# Mutating a minibinder against a carboxymuconolactone decarboxylase-like protein

The target was a carboxymuconolactone decarboxylase-like domain-containing protein from Actinomycetes.

Target sequence: MAEETAAPKADAAAPRSFTLSDTTAGPVGTRGTRVFIDKQSPKAYHALVETSEAVRAVAADAGLDRVLVELINLRVSQINGCAYCLSLHTKAALRVGETTQRLGVLAAWRDTELFTSRERAALALAEVTTDPADATAQEHAYDAARQVLTDDEISAVIWVAVTINAFNRVSIMSKHPVRGIPHQ

Starting binder: NEKEYYRLAQESLEKLAKKRLKAGKQTIEEIKIDVRDLADLYHVDLNDDDIDALVKEEKKKLN

Predicted complex (target, then binder):
């Protein structure tokens, strides 16, 4: 319903409604007093966004295509259970040419032939970056990645995974709402 | 803090569009995709006309 936009003006054109908080319309059973930490601490959130822009440049310079970056974002978001990030990055993946078939089976990527060796290495790295408690699994994923990815690609994959993990936690702890499709 | 949030979001969108335009490595359509992705990250609802206007304005400023 209420959505926010920025106007096309050159200066602080803050159009419309930029409300993420529907404190009166929060999730079922919630009083709507949830702190949105991005809104509460906007400079910290902005710094995280700037970090993600730097990571996008690292990924592009390493030669990671946009589809692969979104696969990492989505796989990490599946593991952490970030509904907002799943919604956002599903749309982003489709915009850059991903298919619903690959997205639909992503959680089971090990059991399909739909992902390239480079994509499989990146997904394995992203998983062990997200759950770092198992050092043996980390070494296996890293060793496998070295067979098919360059040092620049490995660094970029891990950085993408690190940053999406941070965004996941911001949205999960803030309870950022997933907006439905407007009345079809 | 909400006013500051949206000021920073606006600055980020403009900075992104300018940076991509200056780099010269992407088409206008690819840049619009990047702008839309960032707007989503800030929870800013921009329609296609808003994004087009933002990119066009930043391109105009570079001349």
């Amino acid at each position: 319903m209420a959505e926010e936009t920025a106007a096309p003006k050159a200066d602080a054109a803050a159009p419309r409604s930029f409300t993420l908080s529907d404190t009166t319309a929060g999730p079922v059973g919630t009083r709507g007093t949830r702190v949105f930490i991005d809104k509460q601490s906007p400079k910290a959130y902005h710094a995280l966004v700037e970090t993600s822009e730097a990571v996008r440049a690292v990924a592009a310079d390493a030669g990671l295509d946009r589809v692969l970056v979104e696969l990492i974002n989505l796989r990490v978001s599946q593991i952490n259970g970030c509904a907002y990030c799943l919604s956002l990055h599903t749309k982003a993946a489709l915009r850059v040419g991903e298919t619903t078939q690959r997205l639909g089976v992503l959680a089971a990527w090990r059991d399909t032939e739909l992902f390239t060796s480079r994509e499989r290495a990146a997904l394995a790295l992203a998983e062990v970056t997200t759950d770092p408690a198992d050092a043996t699994a980390q070494e296996h994923a890293y060793d496998a990645a070295r067979q098919v990815l360059t040092d620049d690609e490995i660094s970029a994959v891990i950085w993408v995974a690190v940053t999406i993990n941070a965004f996941n936690r911001v949205s999960i702890m803030s309870k950022h709402p997933v907006r439905g499709i407007p009345h079809q | 803090n909400e006013k500051e949030y949206y000021r920073l979001a606006q600055e980020s969108l403009e900075k992104l569009a300018k940076k991509r335009l200056k780099a010269g490595k992407q088409t206008i359509e690819e840049i619009k995709i990047d702008v839309r992705d960032l707007a989503d990250l800030y929870h800013v609802d921009l329609n296609d006309d808003d994004i087009d206007a933002l990119v066009k304005e930043e391109k105009k400023k570079l001349n």

All structures and binding effects below are computed, so they are plausible estimates rather than measurements.

## Round 1: Y6F and D45S

The binder's Tyr6, in helix 1, lay against the target's Lys39, while its loop residue Asp45 had no stable partner. Mutating both was predicted to be harmless, and the starting design remained the reference.

The binder shifted, bringing Phe6 to the target's Leu20 and Ser45 into a backbone hydrogen bond with its Thr19. These gains may simply have offset the lost contact.

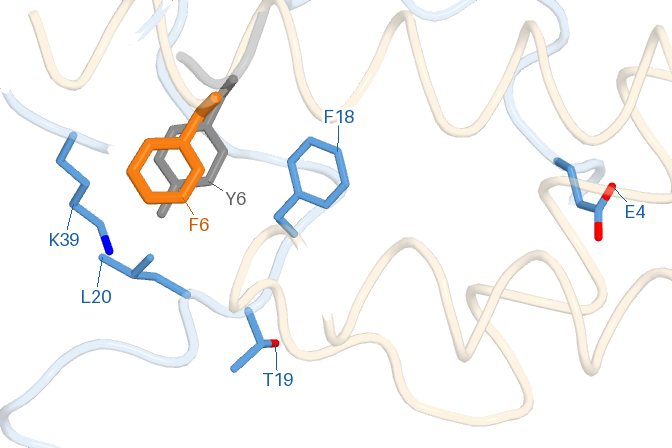
Y6F near the target's Leu20 and Lys39, with the old side chain gray, the new one orange and target residues blue. Throughout, dashed lines are the polar contacts of just the one model drawn; only those that persist from model to model count as bonds in the text.

## Round 2: I33D and R36Q

In binder helix 2, Ile33 grazed the target's Arg66, Arg95 and Val96, and Arg36 pressed against the like-charged Arg95. The double mutant outperformed the reference in silico and replaced it.

Asp33 packed on Arg95, which Gln36 hardly reached, and the binder's Asp40 switched its salt bridge from Arg95 to the target's Lys91. Removing a positive charge and adding a negative one probably suited this basic patch, though neither mutation was tested alone.

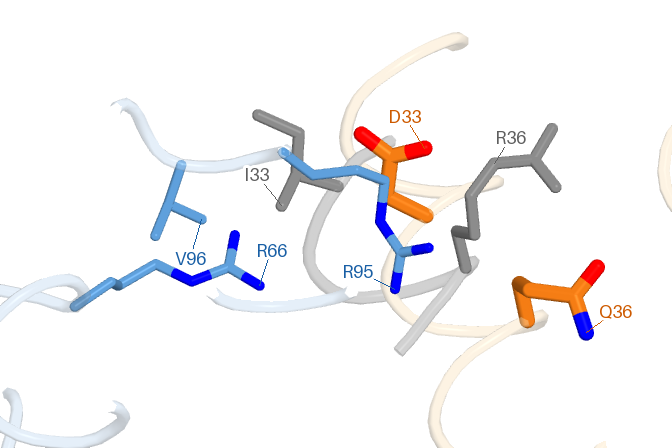
I33D and R36Q with the target's Arg66, Arg95 and Val96.

## Round 3: D34I and L41E

Also in helix 2, Asp34 formed salt bridges with the target's Arg56 and Arg66, and Leu41 packed on its Val49 and Phe167. The modelled interface deteriorated sharply.

Ile34 found no lasting partner. Glu41 kept a backbone hydrogen bond to the target's Tyr45 and still met Phe167, but lost Val49. Both the broken salt bridges and a charge in a hydrophobic site were plausible costs.

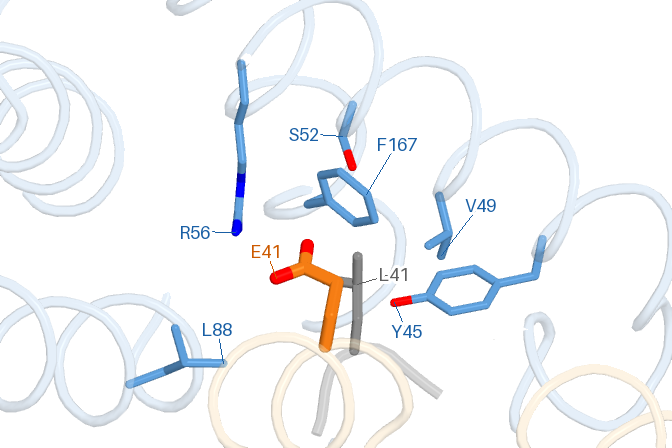
L41E among the target's Tyr45, Val49 and Phe167.

## Round 4: H43A and E57Q

His43, in the loop after helix 2, touched the target's Tyr84 and hydrogen-bonded to its His176; Glu57, in helix 3, had no regular contact. In silico the variant matched the reference, which stayed.

Ala43 touched the target's Arg179 instead, and Gln57 reached its Pro15 and Phe18. Either the histidine contributed little or the new contacts compensated.

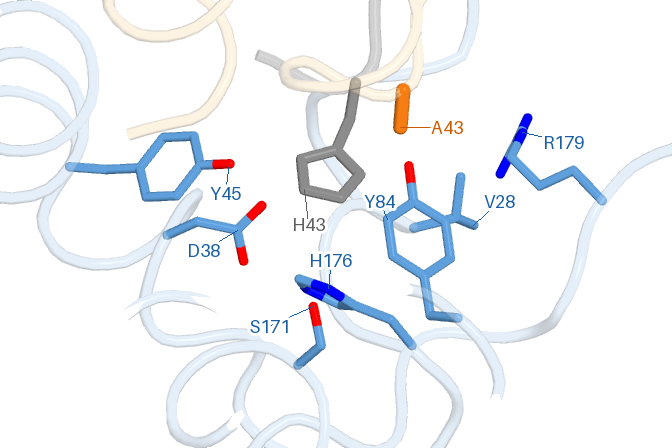
H43A with the target's Tyr84, His176 and Arg179.

## Round 5: H43W and N63F

These mutations replaced His43, with its contacts to the target's Tyr84 and His176, and the binder's unengaged final residue, Asn63. Together they were predicted to be harmful.

Trp43 spread over the target's Pro27, Tyr84, Pro177 and Arg179 but left His176, while Phe63 stayed unengaged. Since alanine had also given up His176, the contacts did not clearly explain the decline.

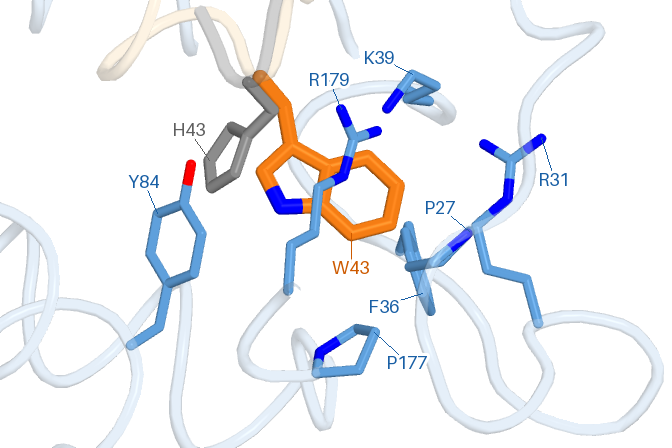
H43W with the target's Pro27, Tyr84, Pro177 and Arg179.

## Round 6: K15R and L41A

Lys15, in helix 1, paired with the target's Glu50, and Leu41 rested on its Val49 and Phe167. This variant underperformed in silico.

Arg15 preserved the salt bridge, whereas Ala41 retained only the backbone bond to the target's Tyr45. The likelier cause was that alanine was too small to fill the hydrophobic site.

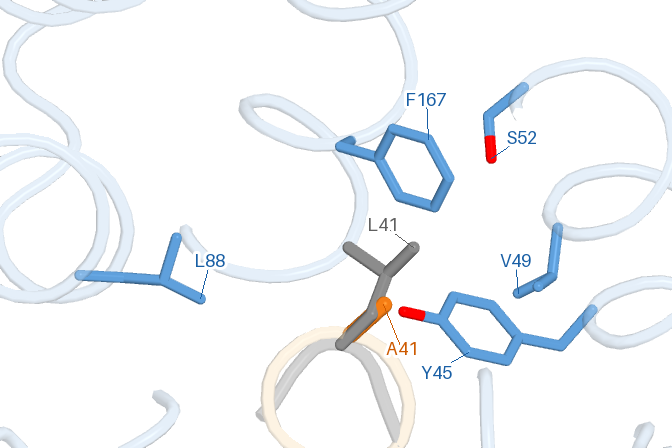
L41A near the target's Tyr45, Val49 and Phe167.

## Round 7: L38I and H43R

Leu38, in helix 2, only brushed the target's Val49, and His43 sat against its Tyr84 and His176. The modelled interface improved, making this design the reference.

Ile38 packed on the target's Glu53. Arg43 kept the histidine's contacts, reached the target's Phe36 and formed a salt bridge with its Asp38, despite the like-charged Lys39 nearby. Arginine's length and charge probably suited this aromatic site with an acid at its edge, although Ile38 may have contributed.

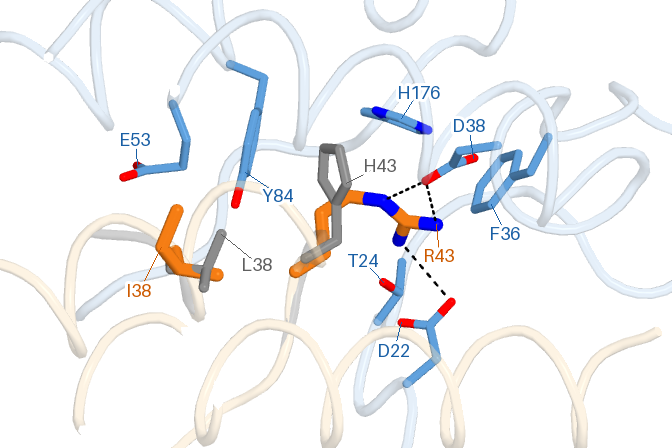
L38I and H43R with the target's Phe36, Asp38, Glu53, Tyr84 and His176.

## Round 8: Y5S and E11M

In helix 1, Tyr5 hydrogen-bonded to the target's Asp38 and lay over its Lys39 and Pro42; Glu11 skimmed its His46. The prediction for this pair was harmful.

Met11 packed on His46 and Ser5 hydrogen-bonded to Lys39, but the ring's contacts vanished, and the binder's Tyr6 lost Lys39 too. Serine probably could not replace so broad a surface.

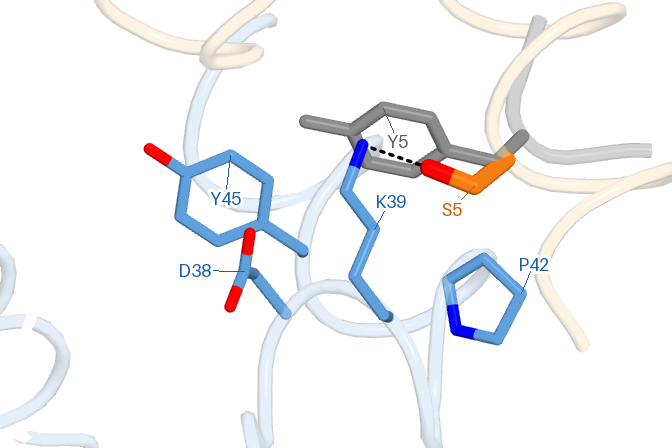
Y5S with the target's Asp38, Lys39 and Pro42.

## Round 9: E4I and K32Q

Glu4, in helix 1, touched the target's Pro42 and formed a salt bridge with its Lys43, whereas Lys32, in helix 2, had no steady partner. The mutations proved neutral in silico and were not kept.

Ile4 held only Pro42, and Gln32 remained free, suggesting that this salt bridge was dispensable.

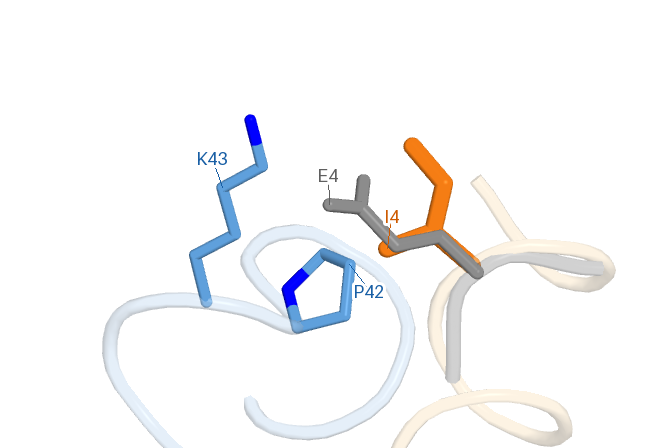
E4I beside the target's Pro42 and Lys43.

## Round 10: L13T and L41E

Leu13, in helix 1, contacted the target's Leu20, and Leu41 its Val49 and Phe167. The variant underperformed the reference in silico by a wide margin.

Thr13 met the target's Phe18, and Glu41 again lost Val49. Both designs carrying L41E had now fared very poorly with different partner mutations, pointing to the cost of placing a carboxylate against nonpolar side chains.

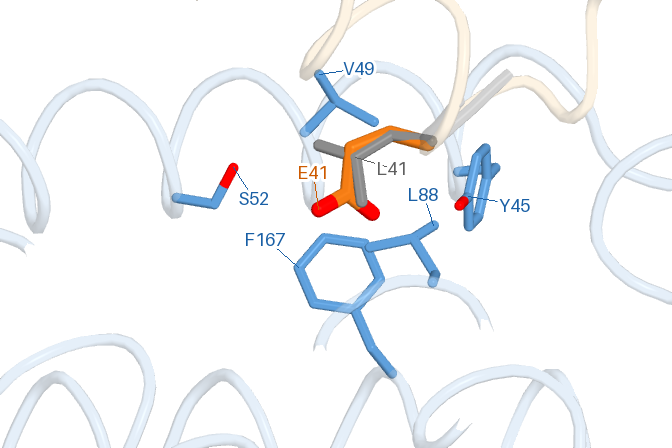
L41E with the target's Val49, Leu88 and Phe167.

## Round 11: L16A and K19R

Further along helix 1, Leu16 scarcely touched the target's Glu53, and Lys19 made no consistent contact. The pair was predicted to be helpful and became the reference.

Ala16 remained marginal, but Arg19 formed salt bridges with the target's Glu50 and Glu53. Its broad guanidinium group, able to span neighbouring acids, was the likely benefit, though the smaller Ala16 may have given it room.

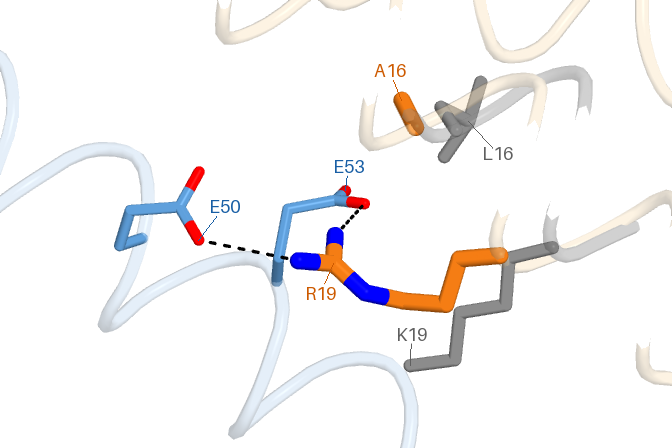
L16A and K19R facing the target's Glu50 and Glu53.

## Round 12: Y5S and D33N

The binder's Tyr5 covered the target's Asp38, Lys39 and Pro42, and Asp33 leaned on its Arg95. With both replaced, the modelled interface deteriorated.

Asn33 still touched Arg95, though without a complementary charge. Ser5 again bonded only to Lys39, which the binder's Glu2 and Tyr6 released. The repeated pattern suggested that Tyr5 helped seat the start of helix 1.

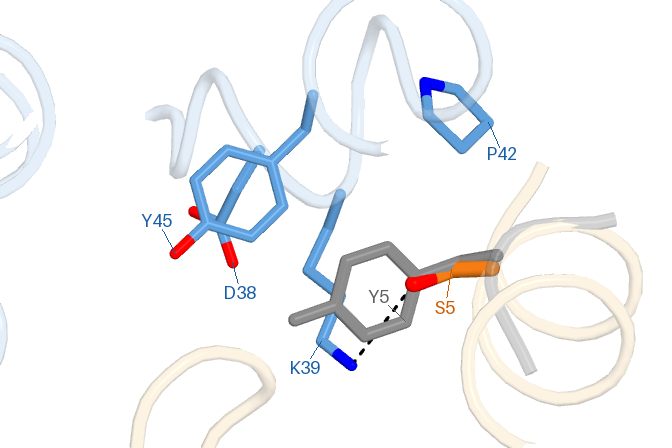
Y5S near the target's Asp38, Lys39, Pro42 and Tyr45.

## Round 13: I38Y and R43T

The binder's Ile38 rested on the target's Glu53, while Arg43 engaged the target's Phe36, Asp38, Tyr84 and His176. These mutations were predicted to be very harmful.

Tyr38 gained the target's Val49 and a hydrogen bond to Glu53, but Thr43 kept only Tyr84. Losing the arginine's network probably hurt. Alanine had been tolerated there in an earlier design, however, so the bulky Tyr38 may have shared the blame.

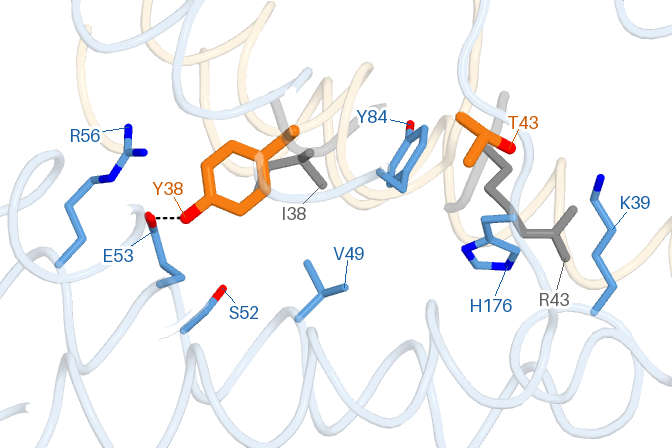
I38Y and R43T with the target's Val49, Glu53, Tyr84 and His176.

## Round 14: Q10L and E57D

Gln10, in helix 1, packed on the target's Phe18, and Glu57 had no lasting contact. The modelled interface was about as good as before, and the reference stood.

Leu10 only grazed Phe18, and Asp57 stayed unengaged, so neither position seemed to carry much weight.

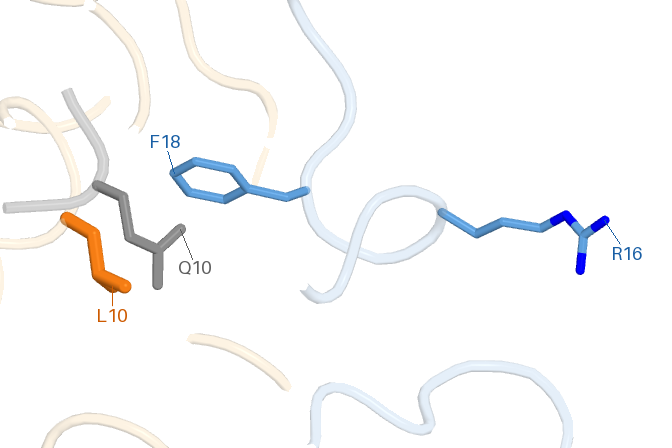
Q10L near the target's Arg16 and Phe18.

## Round 15: E4F and L46P

Glu4 contacted the target's Pro42 and Lys43, and the binder's loop residue Leu46 touched the target's Phe18. In silico, the mutant underperformed.

Phe4 and Pro46 kept those neighbours, but the salt bridge to Lys43 disappeared. Because Ile4 had lost it harmlessly, the ring's bulk or proline's constraint on the loop seemed likelier explanations.

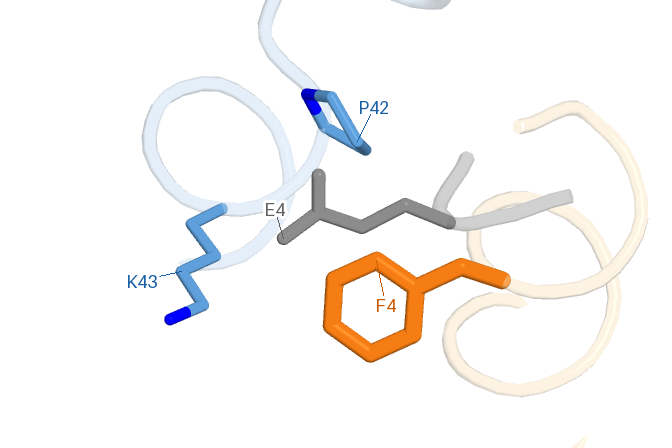
E4F against the target's Pro42 and Lys43.

## Round 16: R43E and D50E

The binder's Arg43 paired with the target's Asp38 amid aromatic neighbours, while Asp50, in helix 3, brushed the target's Ser17. The combination was predicted to be harmful.

The binder's Glu50 touched the target's Lys9. Glu43 gained a salt bridge with the target's Lys39, but faced the like-charged Asp38 and lost the aromatic contacts, probably a poor exchange.

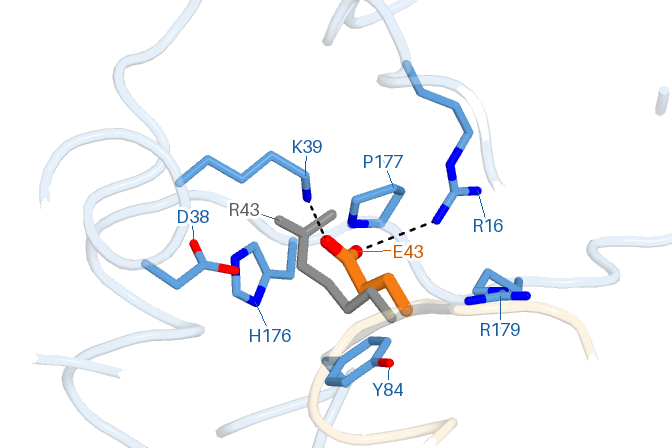
R43E with the target's Asp38, Lys39, Tyr84 and His176.

## The final design

The round 11 design was the best overall. Carrying I33D, R36Q, L38I, H43R, L16A and K19R, it far outperformed the starting binder in silico, with a confidently predicted interface.

Final binder: NEKEYYRLAQESLEKAAKRRLKAGKQTIEEIKDDVQDIADLYRVDLNDDDIDALVKEEKKKLN

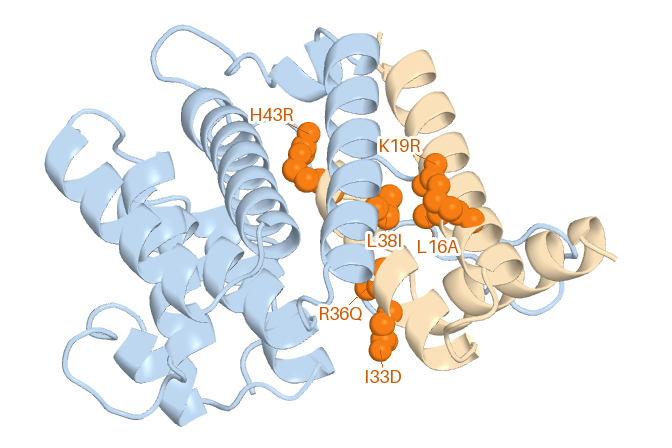
The final complex, with the target pale blue, the binder pale orange and the mutated side chains as orange spheres.

## What this target wants from a binder

Mutations always came in pairs, so preferences at single positions are inferences. The predictions favor a sizeable hydrophobic residue at binder position 41, such as leucine against the target's Val49 and Phe167. They also favor tyrosine at position 5, over the target's Asp38, Lys39 and Pro42, and arginine at position 43, between its Asp38, Tyr84 and His176.

Elsewhere they favor complementary charge: arginine at binder position 19 for the target's Glu50 and Glu53, and aspartates at 33 and 34, with a neutral residue at 36, for its Arg56, Arg66 and Arg95.

The models argue most strongly against glutamate at position 41. They also disfavor shrinking positions 5 or 41, and replacing Arg43 with threonine or glutamate. New contacts alone were a poor guide, since several variants gained them and were still predicted to bind less well.